The surface covered by the binder combined helices, strands and an arginine-rich loop of the target, a PadR N-terminal domain-containing transcription regulator from unclassified Candidatus Rokubacteria. All structures and changes in binding described here were computed, and none was measured.

Target sequence: MKVPRLSETEILIASAISGKELYGLQIVDEVLALTRGKRRISLGGLYTTLHRMESKKLVTSRWGETVDDRQGARRRYYKIAGLGARALSETELVLGPALRLAHGMAGGR

Starting minibinder, 74 residues: SEIEELFAALNEQNRLFKGTNDNEKIKEYRKRVEKIIERLKELQAHPPSAAERYALDIAFDLAELIIKRMKANQ

Backbone model:
């Protein structure tokens, strides 16, 4: 039952797709937005990380409908899996207190 | 790799599109993107590694966005 440890990029992707179902470029845009413009995942980094996350069962994907602007090709959508959501929760459990301590928030809720 | 070259080609057509208001040039750039999409469809039909599959998925997303923007300008 061991929950895998997430890399920074995996944390960002998992956060971006939490409660959502997004295709690749939407994930790039969501990570950029949630990091307030500080992180733009490269296309190479995105597909490498999604591949790794899917093989670890942290995310699932499905084909969407045909799209006219793709000349009939389909979009691939990604959503967080249960293991991915637990891994993200474990990350907050471990890192949250340390960050709060560093900012003088130790002992608060 | 061919997928990296197709990404570069897509980005180049988008750059050229953004740098012009000439409708005849935009039509030319759109035709180039449409050819890239047909090549992406060929690559997707011969299933590559899982990593290449993800790269193709992203390339299709980018191409779709570019086509939509070009159509909005016509």

At the start, binder helix 3 lay across target Leu25, Leu43, Tyr47 and His51, with salt bridges to target Glu54, Asp69, Arg70 and Arg75. Binder helix 2 met the target loop around Gln71. Each variant was made from, and compared with, the best design up to that point, called the parent sequence.

## Variant 1: N14E+I58F

N14E+I58F gave a predicted gain in binding and became the parent sequence. On binder helix 3, Ile58 had touched only target Leu43, whereas Phe58 also reached Gly44 and Tyr47, plausibly because glycine left room for a broad ring. Binder Asp57 gained a hydrogen bond to target Tyr78, while binder Lys71 lost its salt bridge to target Asp69. Position 14, on helix 1, made no lasting contact, but neither substitution was tested alone.

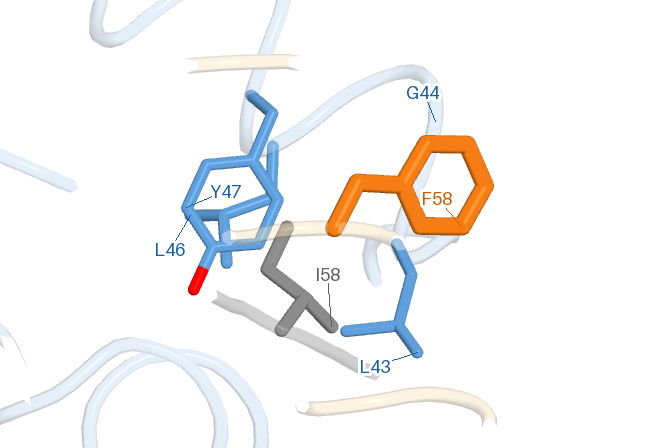
I58F beside target Leu43, Gly44 and Tyr47, with the old side chain in gray, the new one in orange and target residues in blue. In every panel, a dashed line is a polar contact in that particular model; the text follows the consensus of the predictions, so the two can differ.

## Variant 2: D61S+E64P+R69L

With D61S+E64P+R69L, the design was far less likely to bind, by the model, and could not be placed reliably. Binder Asp61 had hydrogen-bonded to target Tyr47 and paired with Arg70, while binder Glu64 had paired with target Arg70 and Arg75. Both acids were now gone, and proline may have distorted helix 3 as well. Binder Arg69 had made no persistent contact.

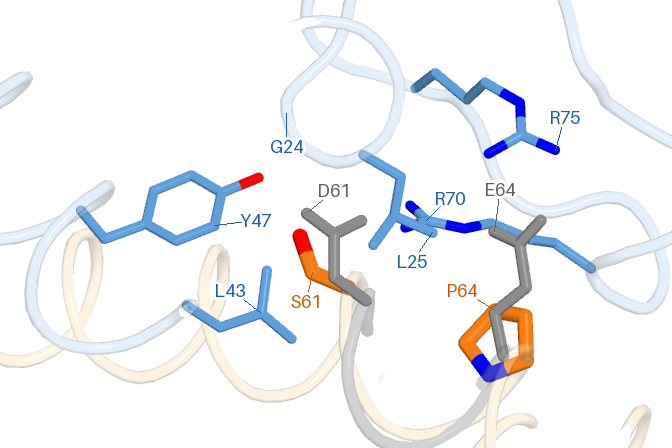
D61S and E64P laid onto the parent's pose, near target Leu25, Tyr47, Arg70 and Arg75.

## Variant 3: A72E

A72E brought a predicted loss. Neither side chain at this position, near the end of binder helix 3, engaged the target, yet Glu34 and Glu38 on binder helix 2 lost their hydrogen bonds to target Gln71. The contacts did not explain how the effect reached them.

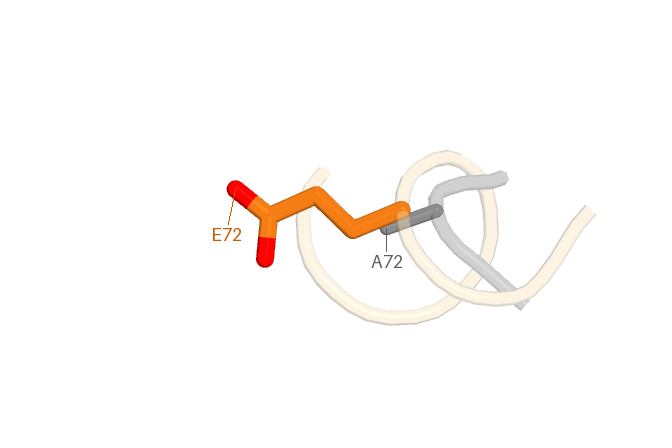
A72E, with no target residue close enough to be drawn.

## Variant 4: E34L+Y54H+E64F

A large predicted loss followed E34L+Y54H+E64F, and the binder's placement became uncertain. Binder Tyr54 had rested against target Leu50, His51 and Tyr78 and hydrogen-bonded to Glu54, a span perhaps too long for histidine. Phenylalanine could not replace binder Glu64's salt bridges, and binder Glu34 had contacted target Gln71. Any of the three could have contributed.

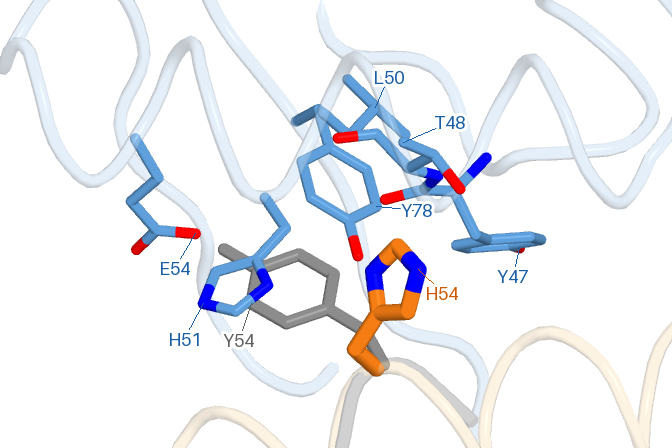
Y54H superposed on the parent's pose, among target Leu50, His51, Glu54 and Tyr78.

## Variant 5: E38T

The model judged E38T less likely to bind. Threonine on binder helix 2 hydrogen-bonded to target Gln71, as glutamate had, but binder Glu34 stopped packing against that glutamine. The shorter, β-branched side chain may have altered how the helix met the loop.

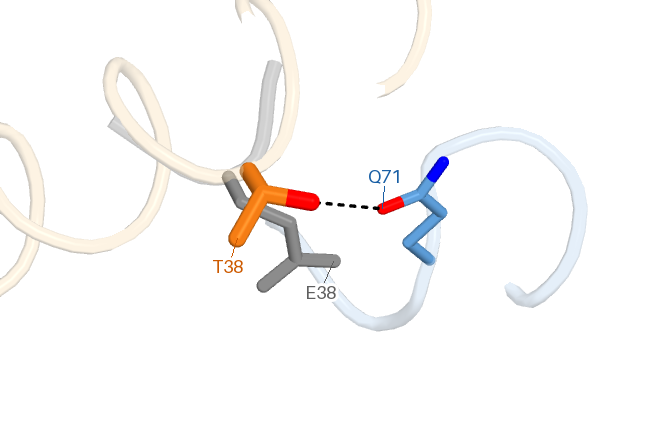
E38T next to target Gln71.

## Variant 6: K41Q+D61N

For K41Q+D61N the predicted loss was large, and no dependable complex emerged. Binder Lys41, on helix 2, had hydrogen-bonded to the backbone of target Gln71 and touched Ala73. Asparagine kept the shape of binder Asp61 but lacked the charge that paired with target Arg70. Either charge may have mattered.

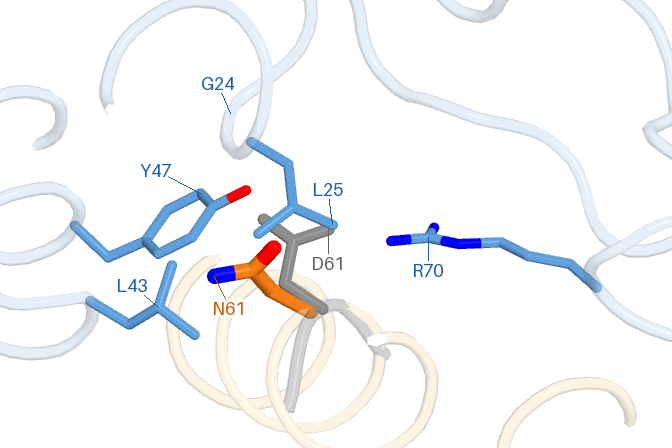
D61N overlaid on the parent's pose, with target Leu25, Leu43, Tyr47 and Arg70.

## Variant 7: D57L

D57L made the design more likely to bind, by the model, and was carried forward. Asp57 on binder helix 3 had lain against target Tyr47 and Arg76 and hydrogen-bonded to Tyr78. Leucine gave up that bond, kept the other two contacts and added target Trp63. This largely aromatic patch apparently preferred a nonpolar side chain to a carboxylate, which is costly to remove from water. The gain came even though binder Arg53 and Phe60 stopped packing against target Arg76 and Arg70, respectively.

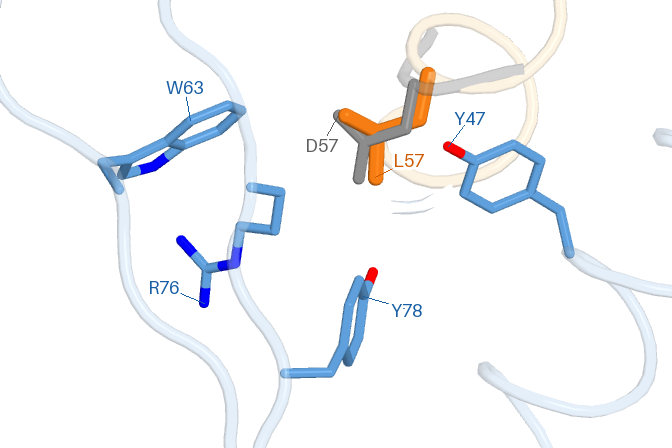
D57L among target Tyr47, Trp63, Arg76 and Tyr78.

## Variant 8: F60Y

F60Y led to a predicted loss. The ring on binder helix 3 still touched target Ala73, and tyrosine added hydrogen bonds to the backbone of target Gln71 and Ala73. However, binder Glu64 and Leu65 both came away from target Leu25, suggesting that the new bonds were made at the expense of packing farther along the helix.

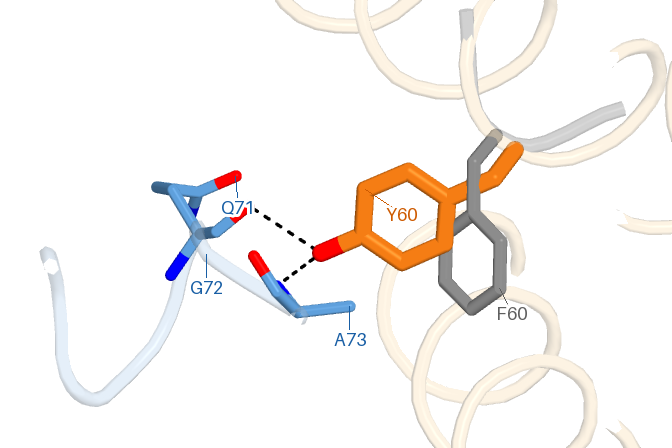
F60Y beside target Gln71, Gly72 and Ala73.

## Variant 9: Q44F+A51D+F58Y

By the model, Q44F+A51D+F58Y was much less likely to bind. On helix 2, binder Phe44 kept the contact with target Trp63 and added Ala73. Binder position 51 still only grazed target His51, and binder Tyr58 retained phenylalanine's partners, but binder Leu65 lost target Leu25. These modest shifts hardly explained the outcome, although burying the new hydroxyl could have been costly.

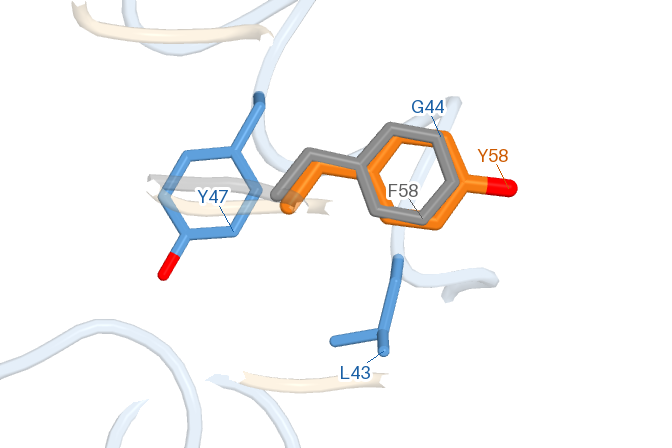
F58Y against target Leu43, Gly44 and Tyr47.

## Variant 10: H46E+L57D

The result of H46E+L57D was a predicted loss. Binder Asp57 recovered its hydrogen bond to target Tyr78 but lost Trp63, and binder Tyr54 left target Tyr47. Position 46, in a binder loop, had no regular partner either way. Reversal of the earlier D57L was therefore the likelier cause.

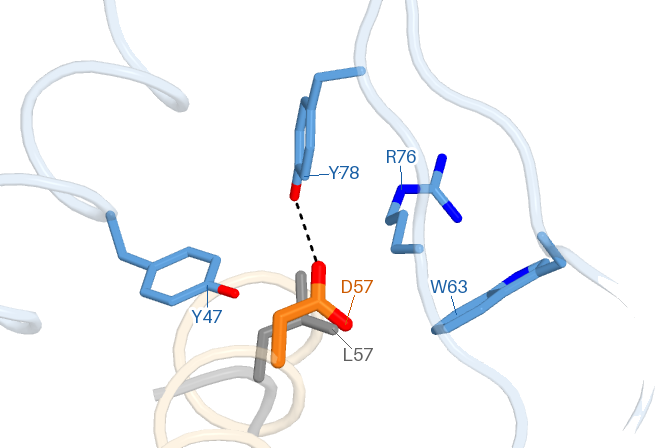
L57D with target Tyr47, Trp63, Arg76 and Tyr78.

## Variant 11: F60E+D61G

F60E+D61G produced a large predicted loss, leaving the binding mode unresolved. Binder Phe60 had covered target Ala73, while binder Asp61 had fitted among target Leu25, Leu43 and Tyr47. Glycine offered no side chain for that packing or for the hydrogen bond to the tyrosine, and may also have loosened helix 3.

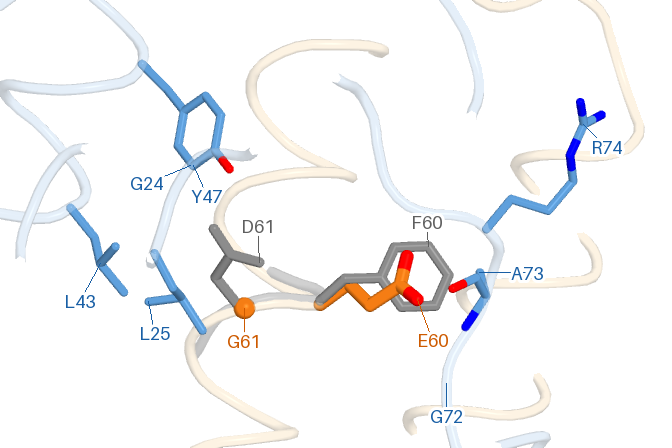
D61G and F60E laid onto the parent's pose, near target Leu25, Leu43, Tyr47 and Ala73.

## Variant 12: D61T+E64A

Modelled binding became far less likely with D61T+E64A, and no trustworthy arrangement was found. Alanine removed the side chain with which binder Glu64 had reached target Leu25 and Arg75. Threonine, although polar, may have been unable to copy binder Asp61's hydrogen bond to target Tyr47.

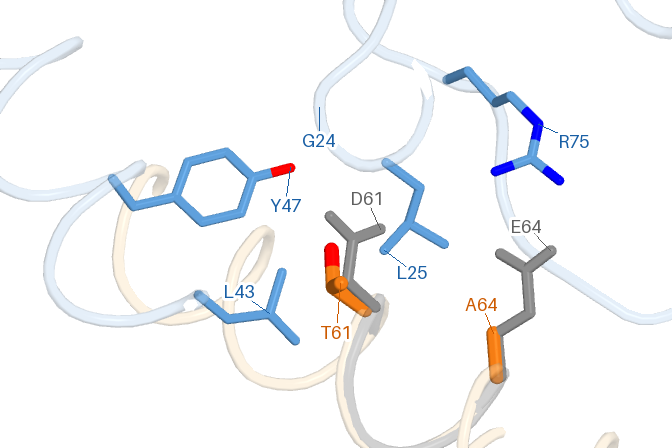
D61T and E64A superposed on the parent's pose, with target Leu25, Leu43, Tyr47 and Arg75.

## Variant 13: N21S+L57D+F60L

N21S+L57D+F60L came out as a predicted loss. Binder Asp57 again traded target Trp63 for a hydrogen bond to Tyr78, binder Leu60 still met target Ala73, and binder loop position 21 stayed out of the interface. Binder Lys41 and Gln44 gained contacts with the target loop, seemingly too little to offset the lost nonpolar packing.

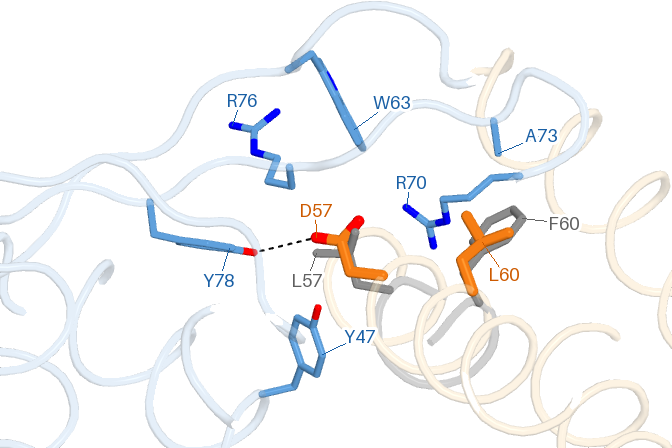
L57D and F60L near target Tyr47, Trp63, Ala73 and Tyr78.

## Variant 14: L57V+L62Y

L57V+L62Y left the design much less likely to bind, by the model, with no well-defined position on the target. Valine may have been too short to span target Tyr47, Trp63 and Arg76 as binder Leu57 had. Binder Leu62, also on helix 3, had only brushed target Leu43, and tyrosine there may have caused crowding.

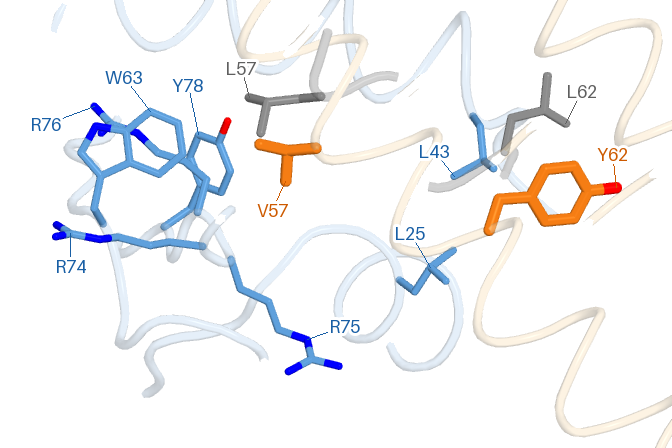
L57V and L62Y with target Leu25, Leu43, Trp63 and Arg76.

## Variant 15: Q44M

Q44M alone caused a large predicted loss. Binder Gln44 had rested against target Trp63, which methionine scarcely reached, and binder Glu64 lost target Leu25. Greater hydrophobicity did not bring closer packing here, though the contacts left the size of the loss unexplained.

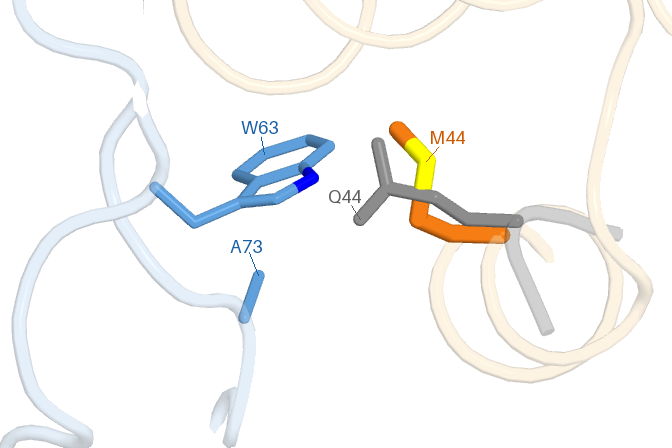
Q44M beside target Trp63 and Ala73.

## Variant 16: L62Q+E64R

With L62Q+E64R there was a predicted loss. Binder position 64 exchanged a salt bridge with target Arg75 for a positive charge beside it, which was presumably repulsive. A hydrogen bond from binder Arg64 to the backbone of target Ala73, and a new salt bridge from binder Asp61 to target Arg75, may have partly compensated. Binder position 62 remained at the fringe of target Leu43.

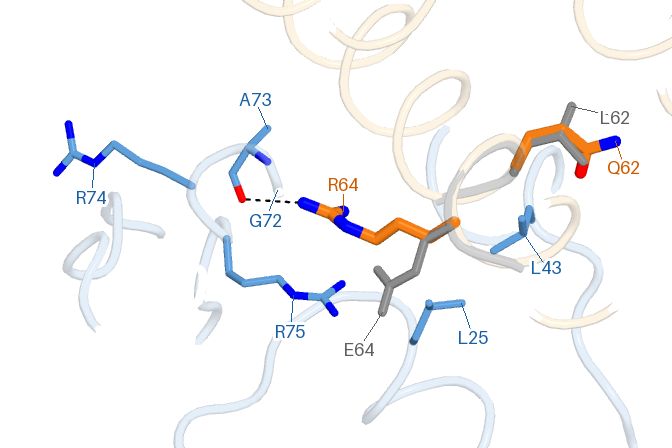
E64R and L62Q near target Leu25, Leu43, Ala73 and Arg75.

## Variant 17: R53Y+L57F+F58V

The model found R53Y+L57F+F58V far less likely to bind and could not settle on a complex. Tyrosine could not preserve binder Arg53's salt bridge to target Glu54. Binder position 57 also grew while 58 shrank, which probably spoiled the fit around target Tyr47 even though both stayed nonpolar.

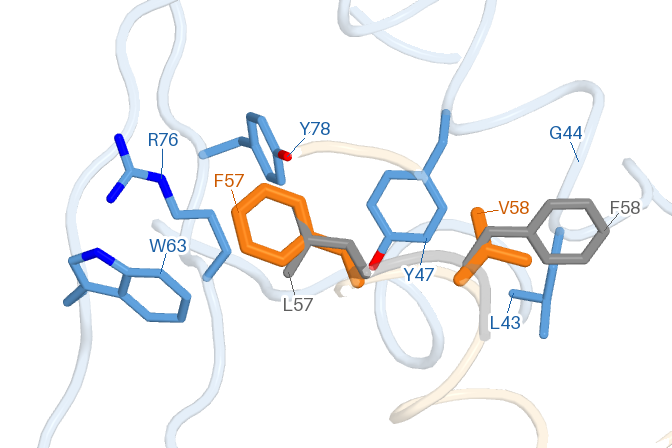
L57F and F58V among target Leu43, Gly44, Tyr47 and Trp63.

## Variant 18: E4K+E12K+E52R

E4K+E12K+E52R yielded a predicted gain and became the parent sequence. Binder positions 4 and 12, on helix 1, and 52, on helix 3, had no sustained target contact before or after. Elsewhere, binder Lys41 gained packing against target Gln71, as did binder Arg53 against target Arg76. The effect was presumably indirect, perhaps through the binder's own charge balance, and could not be assigned to one substitution.

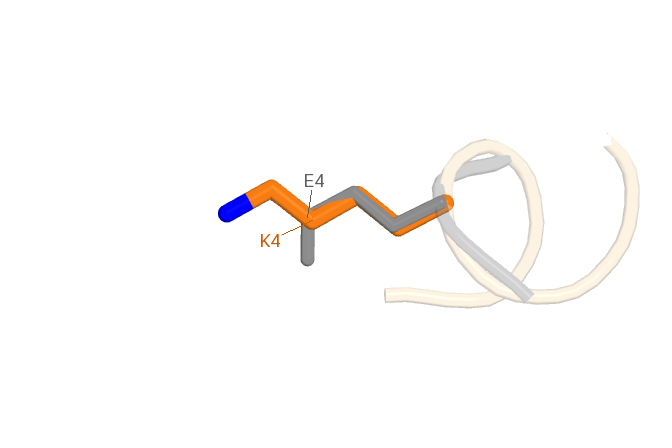
E4K, with no target residue near enough to be drawn.

## Variant 19: F7T+F60L

F7T+F60L lowered the modelled likelihood of binding. Binder Leu60 only skimmed target Ala73, and binder Tyr54 lost a hydrogen bond to target Tyr78, although binder Lys41 and Gln44 gained loop contacts. Binder Phe7, on helix 1, lay outside the interface, but replacing it may have weakened the binder's own packing.

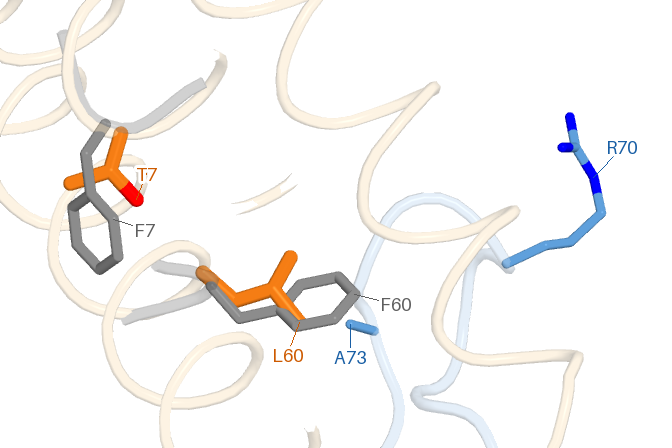
F60L and F7T, with target Arg70 and Ala73.

## The design and its target

The best design overall was variant 18, which carried E4K+E12K+N14E+E52R+D57L+I58F. It showed a large predicted gain over the start, and its interface was modelled with confidence.

Final sequence: SEIKELFAALNKQERLFKGTNDNEKIKEYRKRVEKIIERLKELQAHPPSAARRYALLFAFDLAELIIKRMKANQ

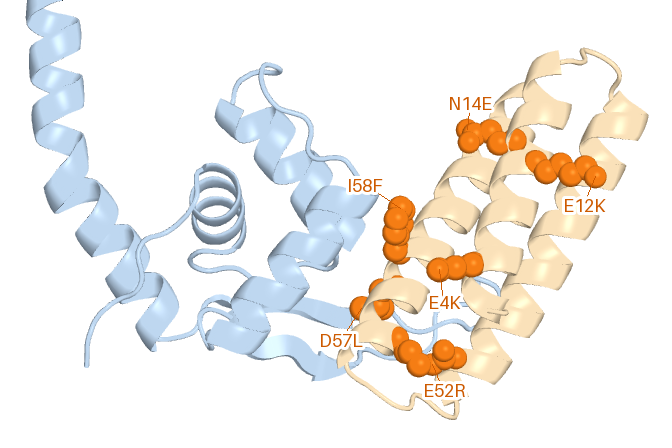
The whole final complex, with the target in pale blue, the binder in pale orange and side chains that differ from the start as orange spheres.

The predictions favored a nonpolar center on binder helix 3, with Leu57 against target Tyr47, Trp63 and Arg76, and Phe58 over target Leu43, Gly44 and Tyr47. Only the leucine's benefit was shown in isolation. Around them, binder Tyr54 supplied packing and hydrogen bonds to target Glu54 and Tyr78, binder Phe60 covered target Ala73, and binder Leu65 met target Leu25 and Leu43.

They also favored complementary charges on either side: binder Arg53 opposite target Glu54, binder Asp61 opposite target Arg70, and binder Glu64 opposite target Arg70 and Arg75. Every variant that replaced one of these had a predicted loss, though each carried other substitutions too. On binder helix 2, the preferred residues were polar, with Glu34, Glu38 and Lys41 around target Gln71, and binder Gln44 against target Trp63.

By the model, the binder changes to avoid were removing the acids at 61 and 64, returning aspartate to 57, and introducing Thr38, Met44, Tyr60 or Glu72. Proline or glycine in helix 3 and resizing its nonpolar center also looked risky, on evidence from combined substitutions. Overall, the predictions favored close nonpolar packing flanked by matched charges over extra hydrogen bonds gained at the cost of that packing.